Side-chain substitutions in a minibinder against RecX

The target was the regulatory protein RecX from Bacteroidota, possibly a single domain of it.

Target sequence: MPISFTEDEKIIIEKIQSYCLYQDRCIKEVKNKLYSFKVSSQLVENIVEYLIDNDYLNEERYTKMFIQGKLRIKKWGRIKLKYELKSKGIDIKIINEHINQINEEDYIEYFNEFSTNKIKFLKGTLDQKKRSFINYFTYRGWENDLIYQKLRDIN

Starting binder sequence: MEKIDFKNLSKEEKKKIAKPFVHLLREKGYFYQPDTDDEEEAKKFFLELLDKLPSELSEEIEEVAKKNNVKVNSEEEFISLIKELAEEAA

Folding the sequences together gives this model.
């Protein structure tokens, strides 16, 4: 651990600790917040190390909560989840571990629930409905085999 | 030595208990993290969820209190103090 922090540095650490409390953060997000305080690069690294050592910052926890929230609330599939986690700078080993932990039956059940509900609100001709359905779930990162198999349920 | 009441802990000591409590609630699915990049919106969402927590949290509060060797005499007061810690962000 670093030897100690100055009084000005402790003020910054208290702010960043609170920043991490009410929402899990990735390292990239914490570094960007610290740069907004005009903190030197070396101090940023020391604070990040401190936050990790004291479990204020944990990228495995961040990744788990990200997947849980985006799958359930934003209805994102594995393709978009991986893409977005990569853009957050998360280690690919962590990403793959947690993506692979998604239970396949649960994942398919989520898709069936979301797609059945989406079908109720499609409008237009049959061709327009199918196109809208494909665009909606492709954008959200669901696998093509799931999407195209579900098209038979659209009338 | 007798257990210290959570409310009498220092701010830093309270944070060390609040952090695992929040993690436990998320693990059990009591609330979802906000889908926002706006720090003030994230803070408001977190505080709103704390206000809406069910009365059935005695088990969770006891679990955290036991692990950290503290006592909690009022669950409502405990939640209020967690909110105070979150309001210090930015």
């Amino acid at each position: 651990m670093p030897i100690s922090f100055t009084e000005d540095e402790k003020i910054i650490i208290e702010k960043i600790q609170s920043y991490c409390l009410y929402q899990d953060r990735c390292i990239k997000e914490v570094k960007n917040k610290l740069y907004s305080f005009k903190v030197s690069s070396q101090l940023v690294e020391n604070i990040v190390e401190y936050l990790i050592d004291n479990d204020y910052l944990n990228e495995e926890r961040y990744t788990k909560m990200f997947i849980q929230g985006k799958l359930r609330i934003k209805k994102w599939g594995r393709i978009k989840l991986k893409y977005e986690l990569k853009s957050k700078g998360i280690d690919i080993k962590i990403i793959n571990e947690h993506i692979n932990q998604i239970n396949e039956e649960d994942y398919i059940e989520y898709f069936n629930e979301f797609s059945t509900n989406k079908i109720k609100f499609l409008k237009g001709t049959l061709d327009q409905k199918k196109r809208s359905f494909i665009n909606y779930f492709t954008y959200r990162g669901w696998e093509n085999d799931l999407i195209y198999q579900k098209l038979r349920d659209i009338n | 030595m007798e257990k210290i009441d959570f409310k009498n802990l220092s701010k830093e000591e309270k944070k060390k208990i609040a952090k695992p409590f929040v993690h436990l609630l998320r693990e059990k699915g009591y609330f979802y993290q906000p889908d926002t990049d706006d720090e003030e919106e994230a803070k408001k969402f977190f505080l709103e969820l704390l206000d809406k927590l069910p009365s059935e949290l005695s088990e969770e509060i006891e679990e955290v209190a036991k692990k950290n060797n503290v006592k909690v005499n009022s669950e409502e007061e405990f939640i209020s103090l967690i909110k105070e810690l979150a309001e210090e962000a930015a």

All structures were computed rather than measured, so every effect on binding is a prediction.

The first variant made E39F in helix 2 of the starting binder, which had no reliable docked position and hence no assignable contacts. Predicted binding was reduced. The variant also failed to dock convincingly, leaving the decline unexplained.

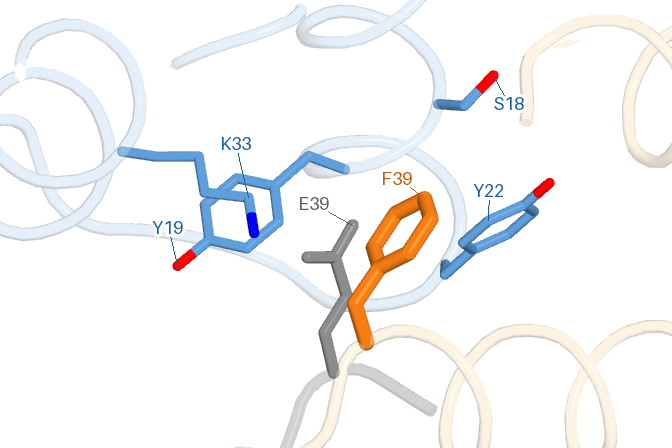
Binder E39F near target Y19, Y22 and K33, with the old side chain gray, the new one orange and target residues blue. Dashes in these pictures mark polar contacts in a single prediction; the text counts only contacts that most of the models share.

H23E placed an acid in helix 1 of the same starting binder. Computed affinity turned out lower. Again there was no dependable pose to interpret.

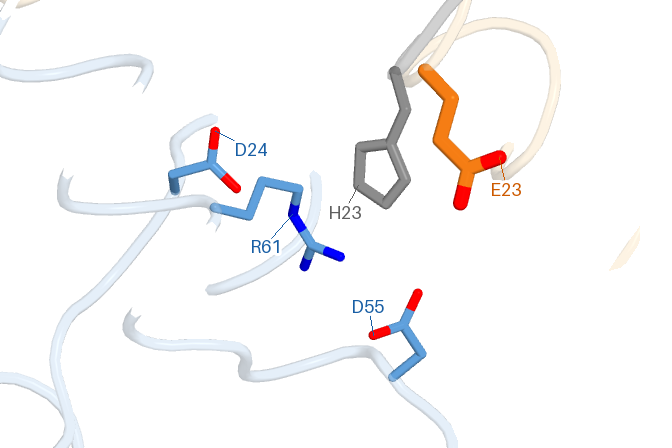
H23E near target D24, D55 and R61.

V22L in helix 1, Q33N in the following loop and A42F in helix 2 came next. The modelled verdict was essentially unchanged binding, and the starting design was kept. Contacts did appear, though without benefit: L22 lay against target L21, F42 against target Y22 and Q23, and N33 grazed the patch around target M65 and F66.

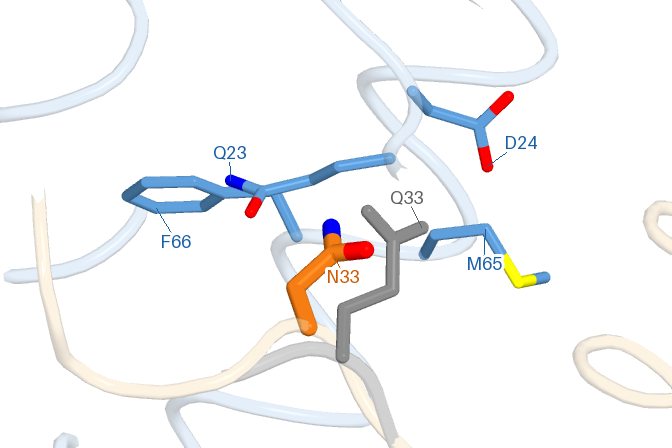
Q33N near target Q23, D24, M65 and F66.

K19R and E27D in helix 1 were combined with A42P in helix 2. Engineered into the running best, they loosened predicted binding. No clear pose emerged; proline may have disturbed the helix, but its effect was not isolated.

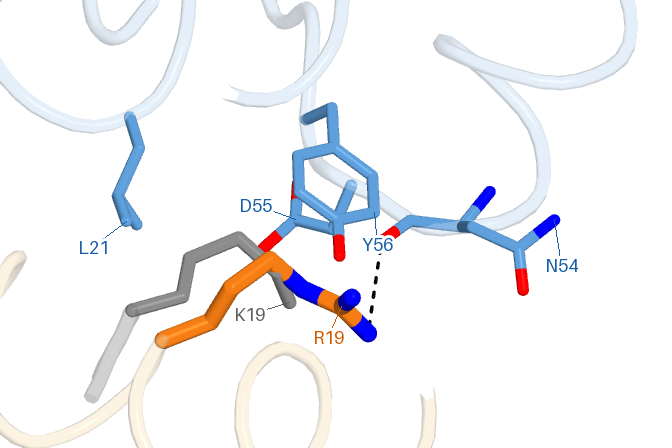
K19R near target L21, N54, D55 and Y56.

H23K, K43I and E88Q altered helices 1, 2 and 4. Versus the running best, this variant was predicted to bind worse. Its placement stayed too uncertain to suggest a cause.

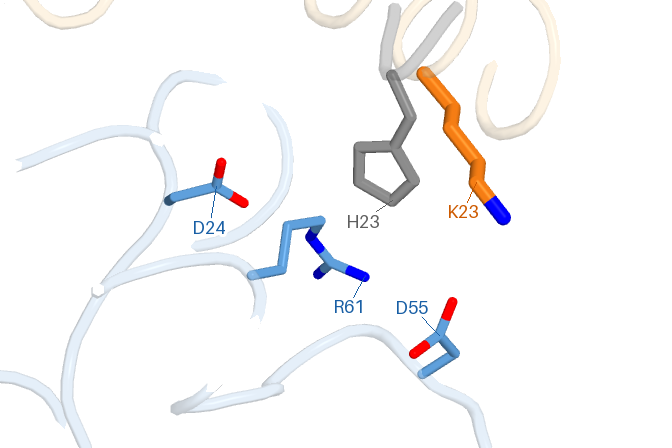
H23K near target D24, D55 and R61.

A42Q alone lengthened the small helix 2 alanine, which had no established partner. Predicted binding improved greatly, and the variant became the running best. The binder now docked, with Q42 resting on target Y22 and Q23 and hydrogen-bonding to target R25. Glutamine probably suited the site by offering both packing and a polar tip, which the earlier phenylalanine and proline lacked.

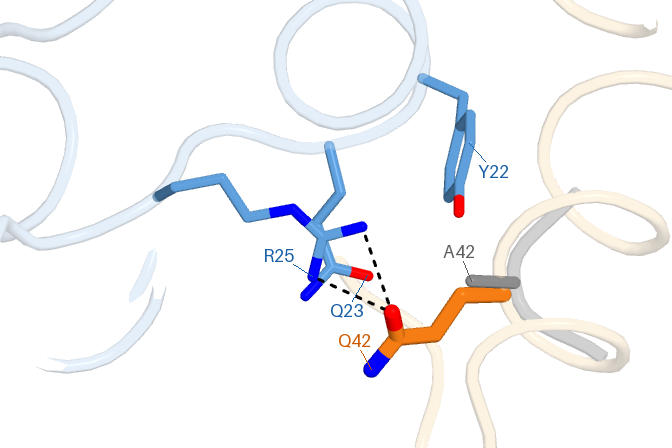
A42Q with target Y22, Q23 and R25.

The next variant combined H23E, E27K and A90D. Binder H23 had packed against and hydrogen-bonded to target R61, E27 had formed a salt bridge with target K64, and the terminal A90 had been free. Computed affinity came out lower. E23 paired with R61 but sat near the like-charged target D24, while K27 lost K64 and D90 found no partner. Either charge mismatch in helix 1 could have contributed.

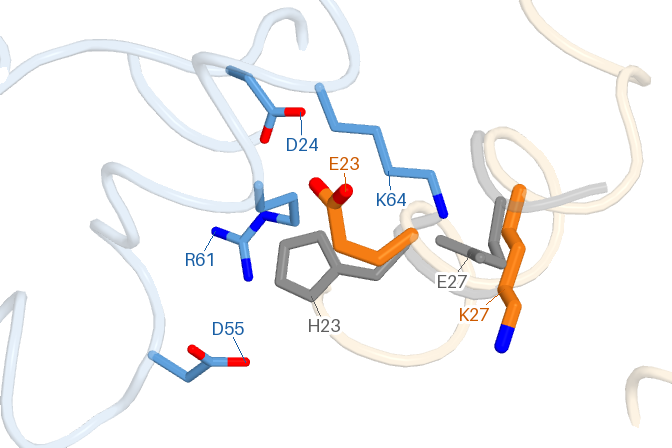
H23E and E27K with target D24, D55, R61 and K64.

E12K, R26K and E27V all fell in helix 1. E12 had brushed target Q17 and Y50, and E27 had paired with target K64. R26 had hydrogen-bonded to the backbone of target L21 and Y22, packed against Q23 and M65, and formed a salt bridge with D24. The predicted verdict was sharply reduced binding. K12 and V27 made no lasting contact, K26 only skimmed the surface, and binder H23 lost its bond to R61. Lysine plausibly could not reproduce arginine's branched hydrogen bonding, although the substitutions were not separated.

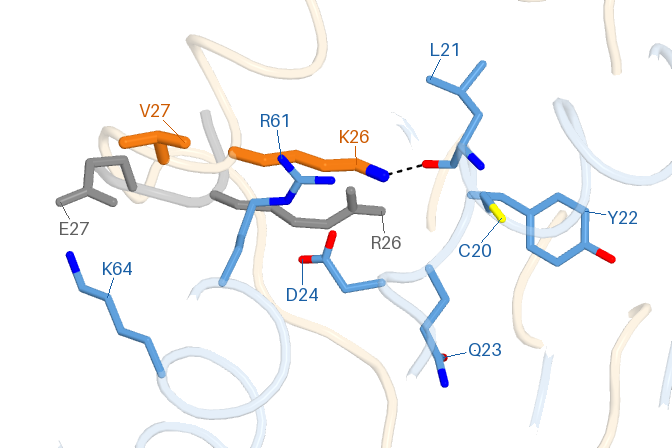
R26K and E27V with target C20 to D24, R61 and K64.

F6L changed a loop residue without target contacts, H23N replaced the histidine on target R61, and Q33M replaced a loop glutamine lying on target Q23. Together they roughly preserved modelled binding and were not adopted. N23 stayed against R61 and hydrogen-bonded to target D55, while M33 extended onto target Y62, M65 and F66. Binder K19 and E39 lost contacts, perhaps offsetting that added packing.

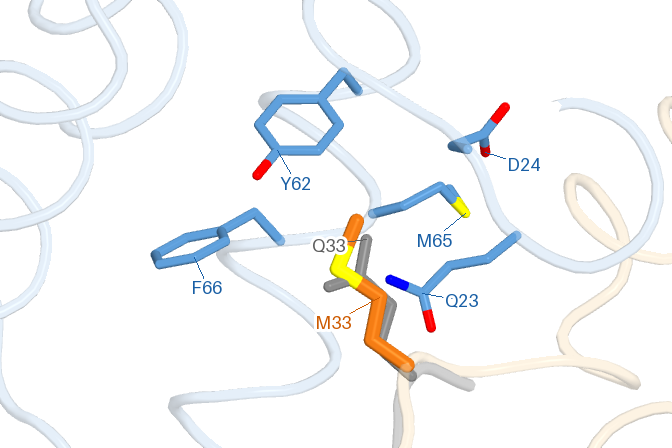
Q33M with target Q23, D24, Y62, M65 and F66.

P34A replaced a loop proline that had only grazed target Q23. The variant was predicted to bind about as well as the running best and was set aside. Alanine, which unlike proline has a backbone NH, made a main-chain hydrogen bond to Q23, apparently too little to matter alone.

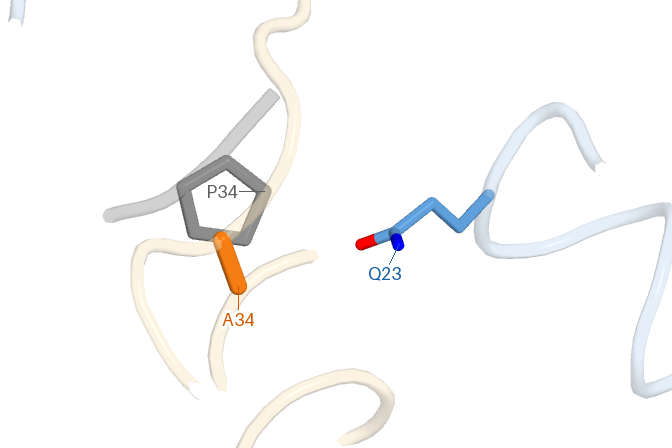
P34A with target Q23.

R26D reversed the charge of the arginine that had engaged target D24 and the nearby backbone. Predicted binding was reduced. D26 still touched target M65, but lost the hydrogen bonds and faced D24 with a like charge. This single substitution suggested that the site favors a long, positively charged donor.

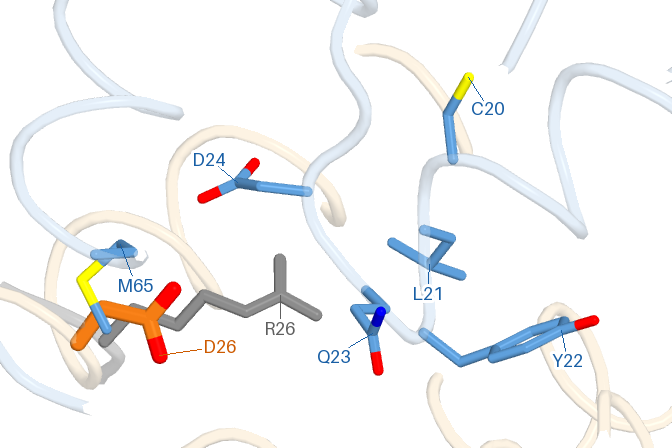
R26D with target C20 to D24 and M65.

H23F, F46Y and E88T replaced the histidine bonded to target R61, a helix 2 phenylalanine on target Y22, and an unengaged glutamate. Computed affinity turned out lower. F23 kept the packing but not the hydrogen bond, and T88 remained free. Y46 added target Q23, while binder E39 and Q42 lost their packing on Y22. Crowding around that ring or the missing bond may have been responsible.

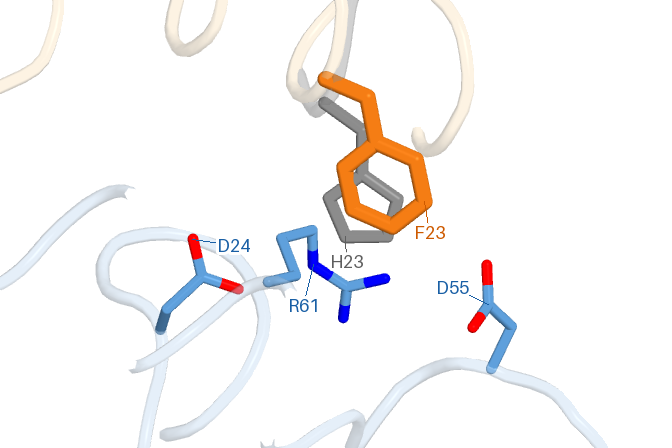
H23F with target D24, D55 and R61.

K15I in helix 1 accompanied A89S and A90D in the tail. K15 had hydrogen-bonded to target Q17, A89 had rested on target S18, and A90 had been free. The modelled verdict was little change, so the running best stood. I15 packed against target Q17 and Y56, S89 stayed on S18, and the D90 backbone bonded to target K15. Polar contacts lost by binder K11 and K19 may have cancelled these gains.

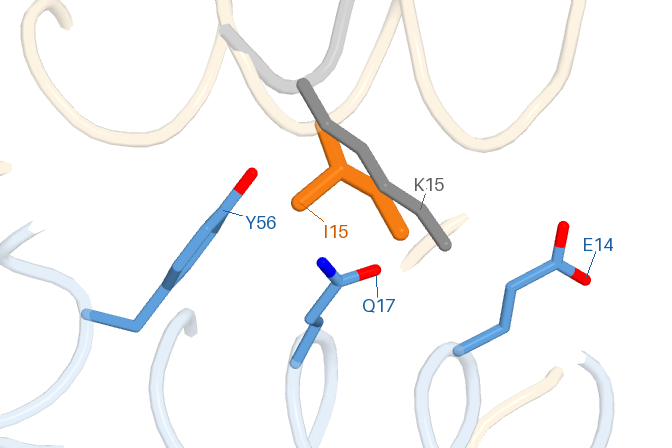
K15I with target E14, Q17 and Y56.

V22A, E27R and A89Y altered residues that had met target L21, K64 and S18, respectively. Introduced into the running best, they greatly loosened predicted binding. A22 scarcely reached L21, R27 lost the salt bridge, and Y89 lay against target K15 instead. Lost hydrophobic packing, the charge reversal and excess bulk in the tail were all plausible causes.

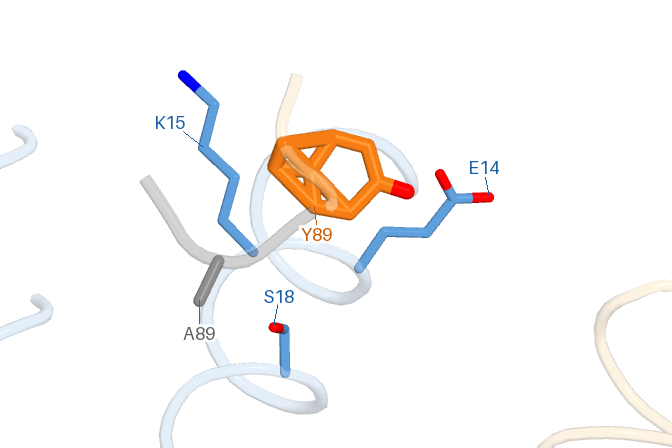
A89Y with target E14, K15 and S18, the old binder superposed on the new pose.

K15I, replacing the lysine bonded to target Q17, was next joined by L85V and E88M in helix 4. The L85 backbone had bonded to target S18, and E88 had been unengaged. This variant was predicted to bind better and became the running best. I15 packed against target E14, Q17 and Y56, V85 kept the backbone bond, and M88 lightly touched target K15 and S18. Binder K19 also settled against target L21. Added nonpolar contact probably helped, but the earlier K15I variant had been neutral, so isoleucine alone could not be credited.

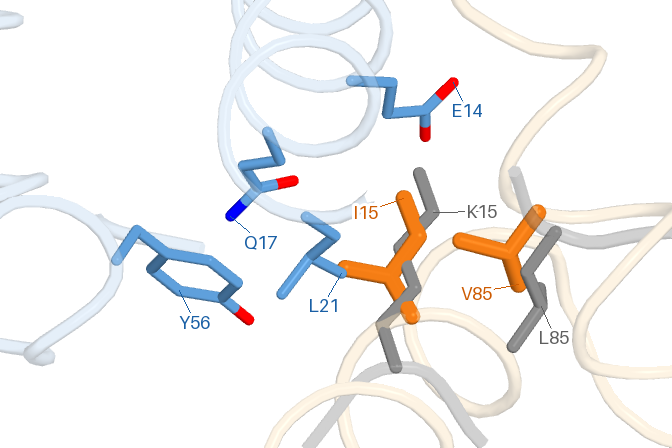
K15I and L85V with target E14, Q17, L21 and Y56.

F31L, Q33M and P34A reworked the loop after helix 1, where F31 had skimmed target M65, Q33 had lain on target Q23, and P34 had grazed it. Predicted binding improved, making this the running best. L31 had no persistent contact, M33 spread across target Q23, D24, Y62, M65 and F66, and the A34 backbone bonded to Q23. Flexible, nonpolar methionine seemed suited to this largely hydrophobic patch. Yet Q33M and P34A had each appeared in a neutral variant, so the gain may have depended on the combination or the altered background.

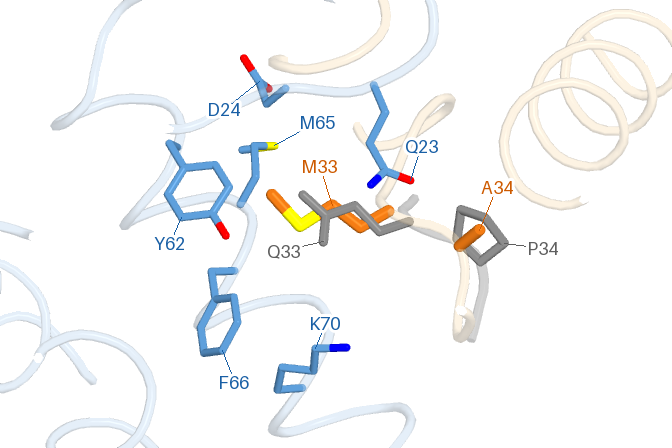
Q33M and P34A with target Q23, D24, Y62, M65, F66 and K70.

K11D, Y32Q and A89S changed a helix 1 lysine on target E14, a loop tyrosine on target I73, and the tail alanine against target S18 and Y22. Computed affinity was about the same, and the variant was not kept. D11 approached E14 with a like charge, Q32 made only glancing contacts, and S89 behaved like alanine. Binder H23 also left target R61. The contacts did not explain why these losses were tolerated.

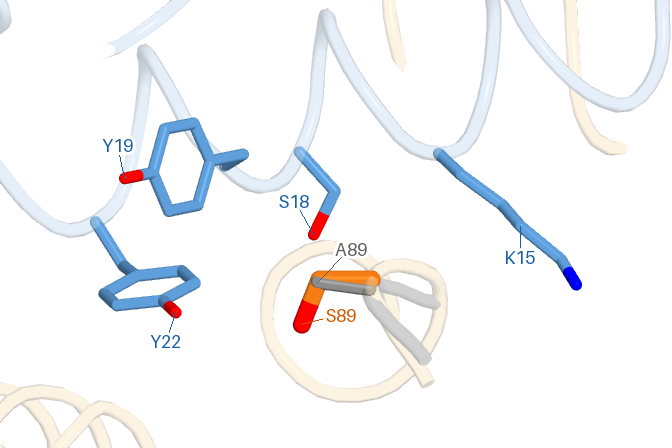
A89S with target K15, S18, Y19 and Y22.

The best design overall carried K15I, F31L, Q33M, P34A, A42Q, L85V and E88M. It had a confidently modelled interface and was predicted to bind far better than the start.

Final binder sequence: MEKIDFKNLSKEEKIKIAKPFVHLLREKGYLYMADTDDEEEQKKFFLELLDKLPSELSEEIEEVAKKNNVKVNSEEEFISLIKEVAEMAA

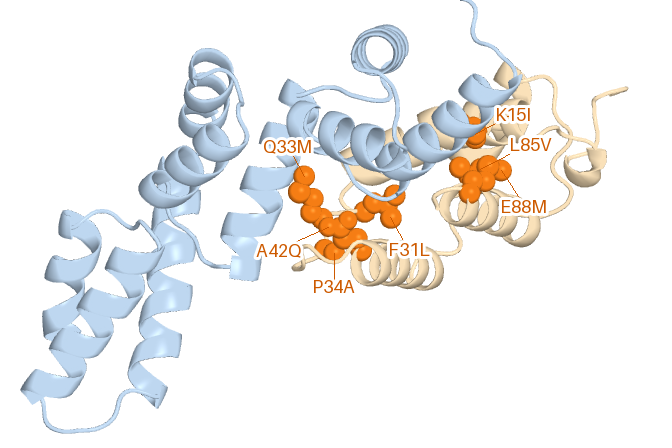
The final complex, with the target pale blue, the binder pale orange and substituted side chains as orange spheres.

The predictions favored a binder built around the target's L21 to R25 segment. The clearest evidence, from single substitutions, supported glutamine at binder position 42, reaching target Y22, Q23 and R25, and arginine at 26, engaging target D24 and the adjacent backbone. Combined variants favored nonpolar side chains at 15 against target Y56, at 22 against L21, and at 33 against Y62, M65 and F66. Neutral, polar histidine or asparagine suited position 23 beside target D55 and R61, and a small residue suited 89 beside S18. In the final model, binder F46 also packed on target Y22, and binder D35 and E39 paired with target K74 and K33.

The predictions disfavored an acid at 26 or 23 and, less certainly, lysine at 26, lysine or phenylalanine at 23, alanine at 22 and bulk at 89. Every variant replacing binder E27 also fared worse, although that position was never tested alone and its salt bridge to target K64 was absent from the final model.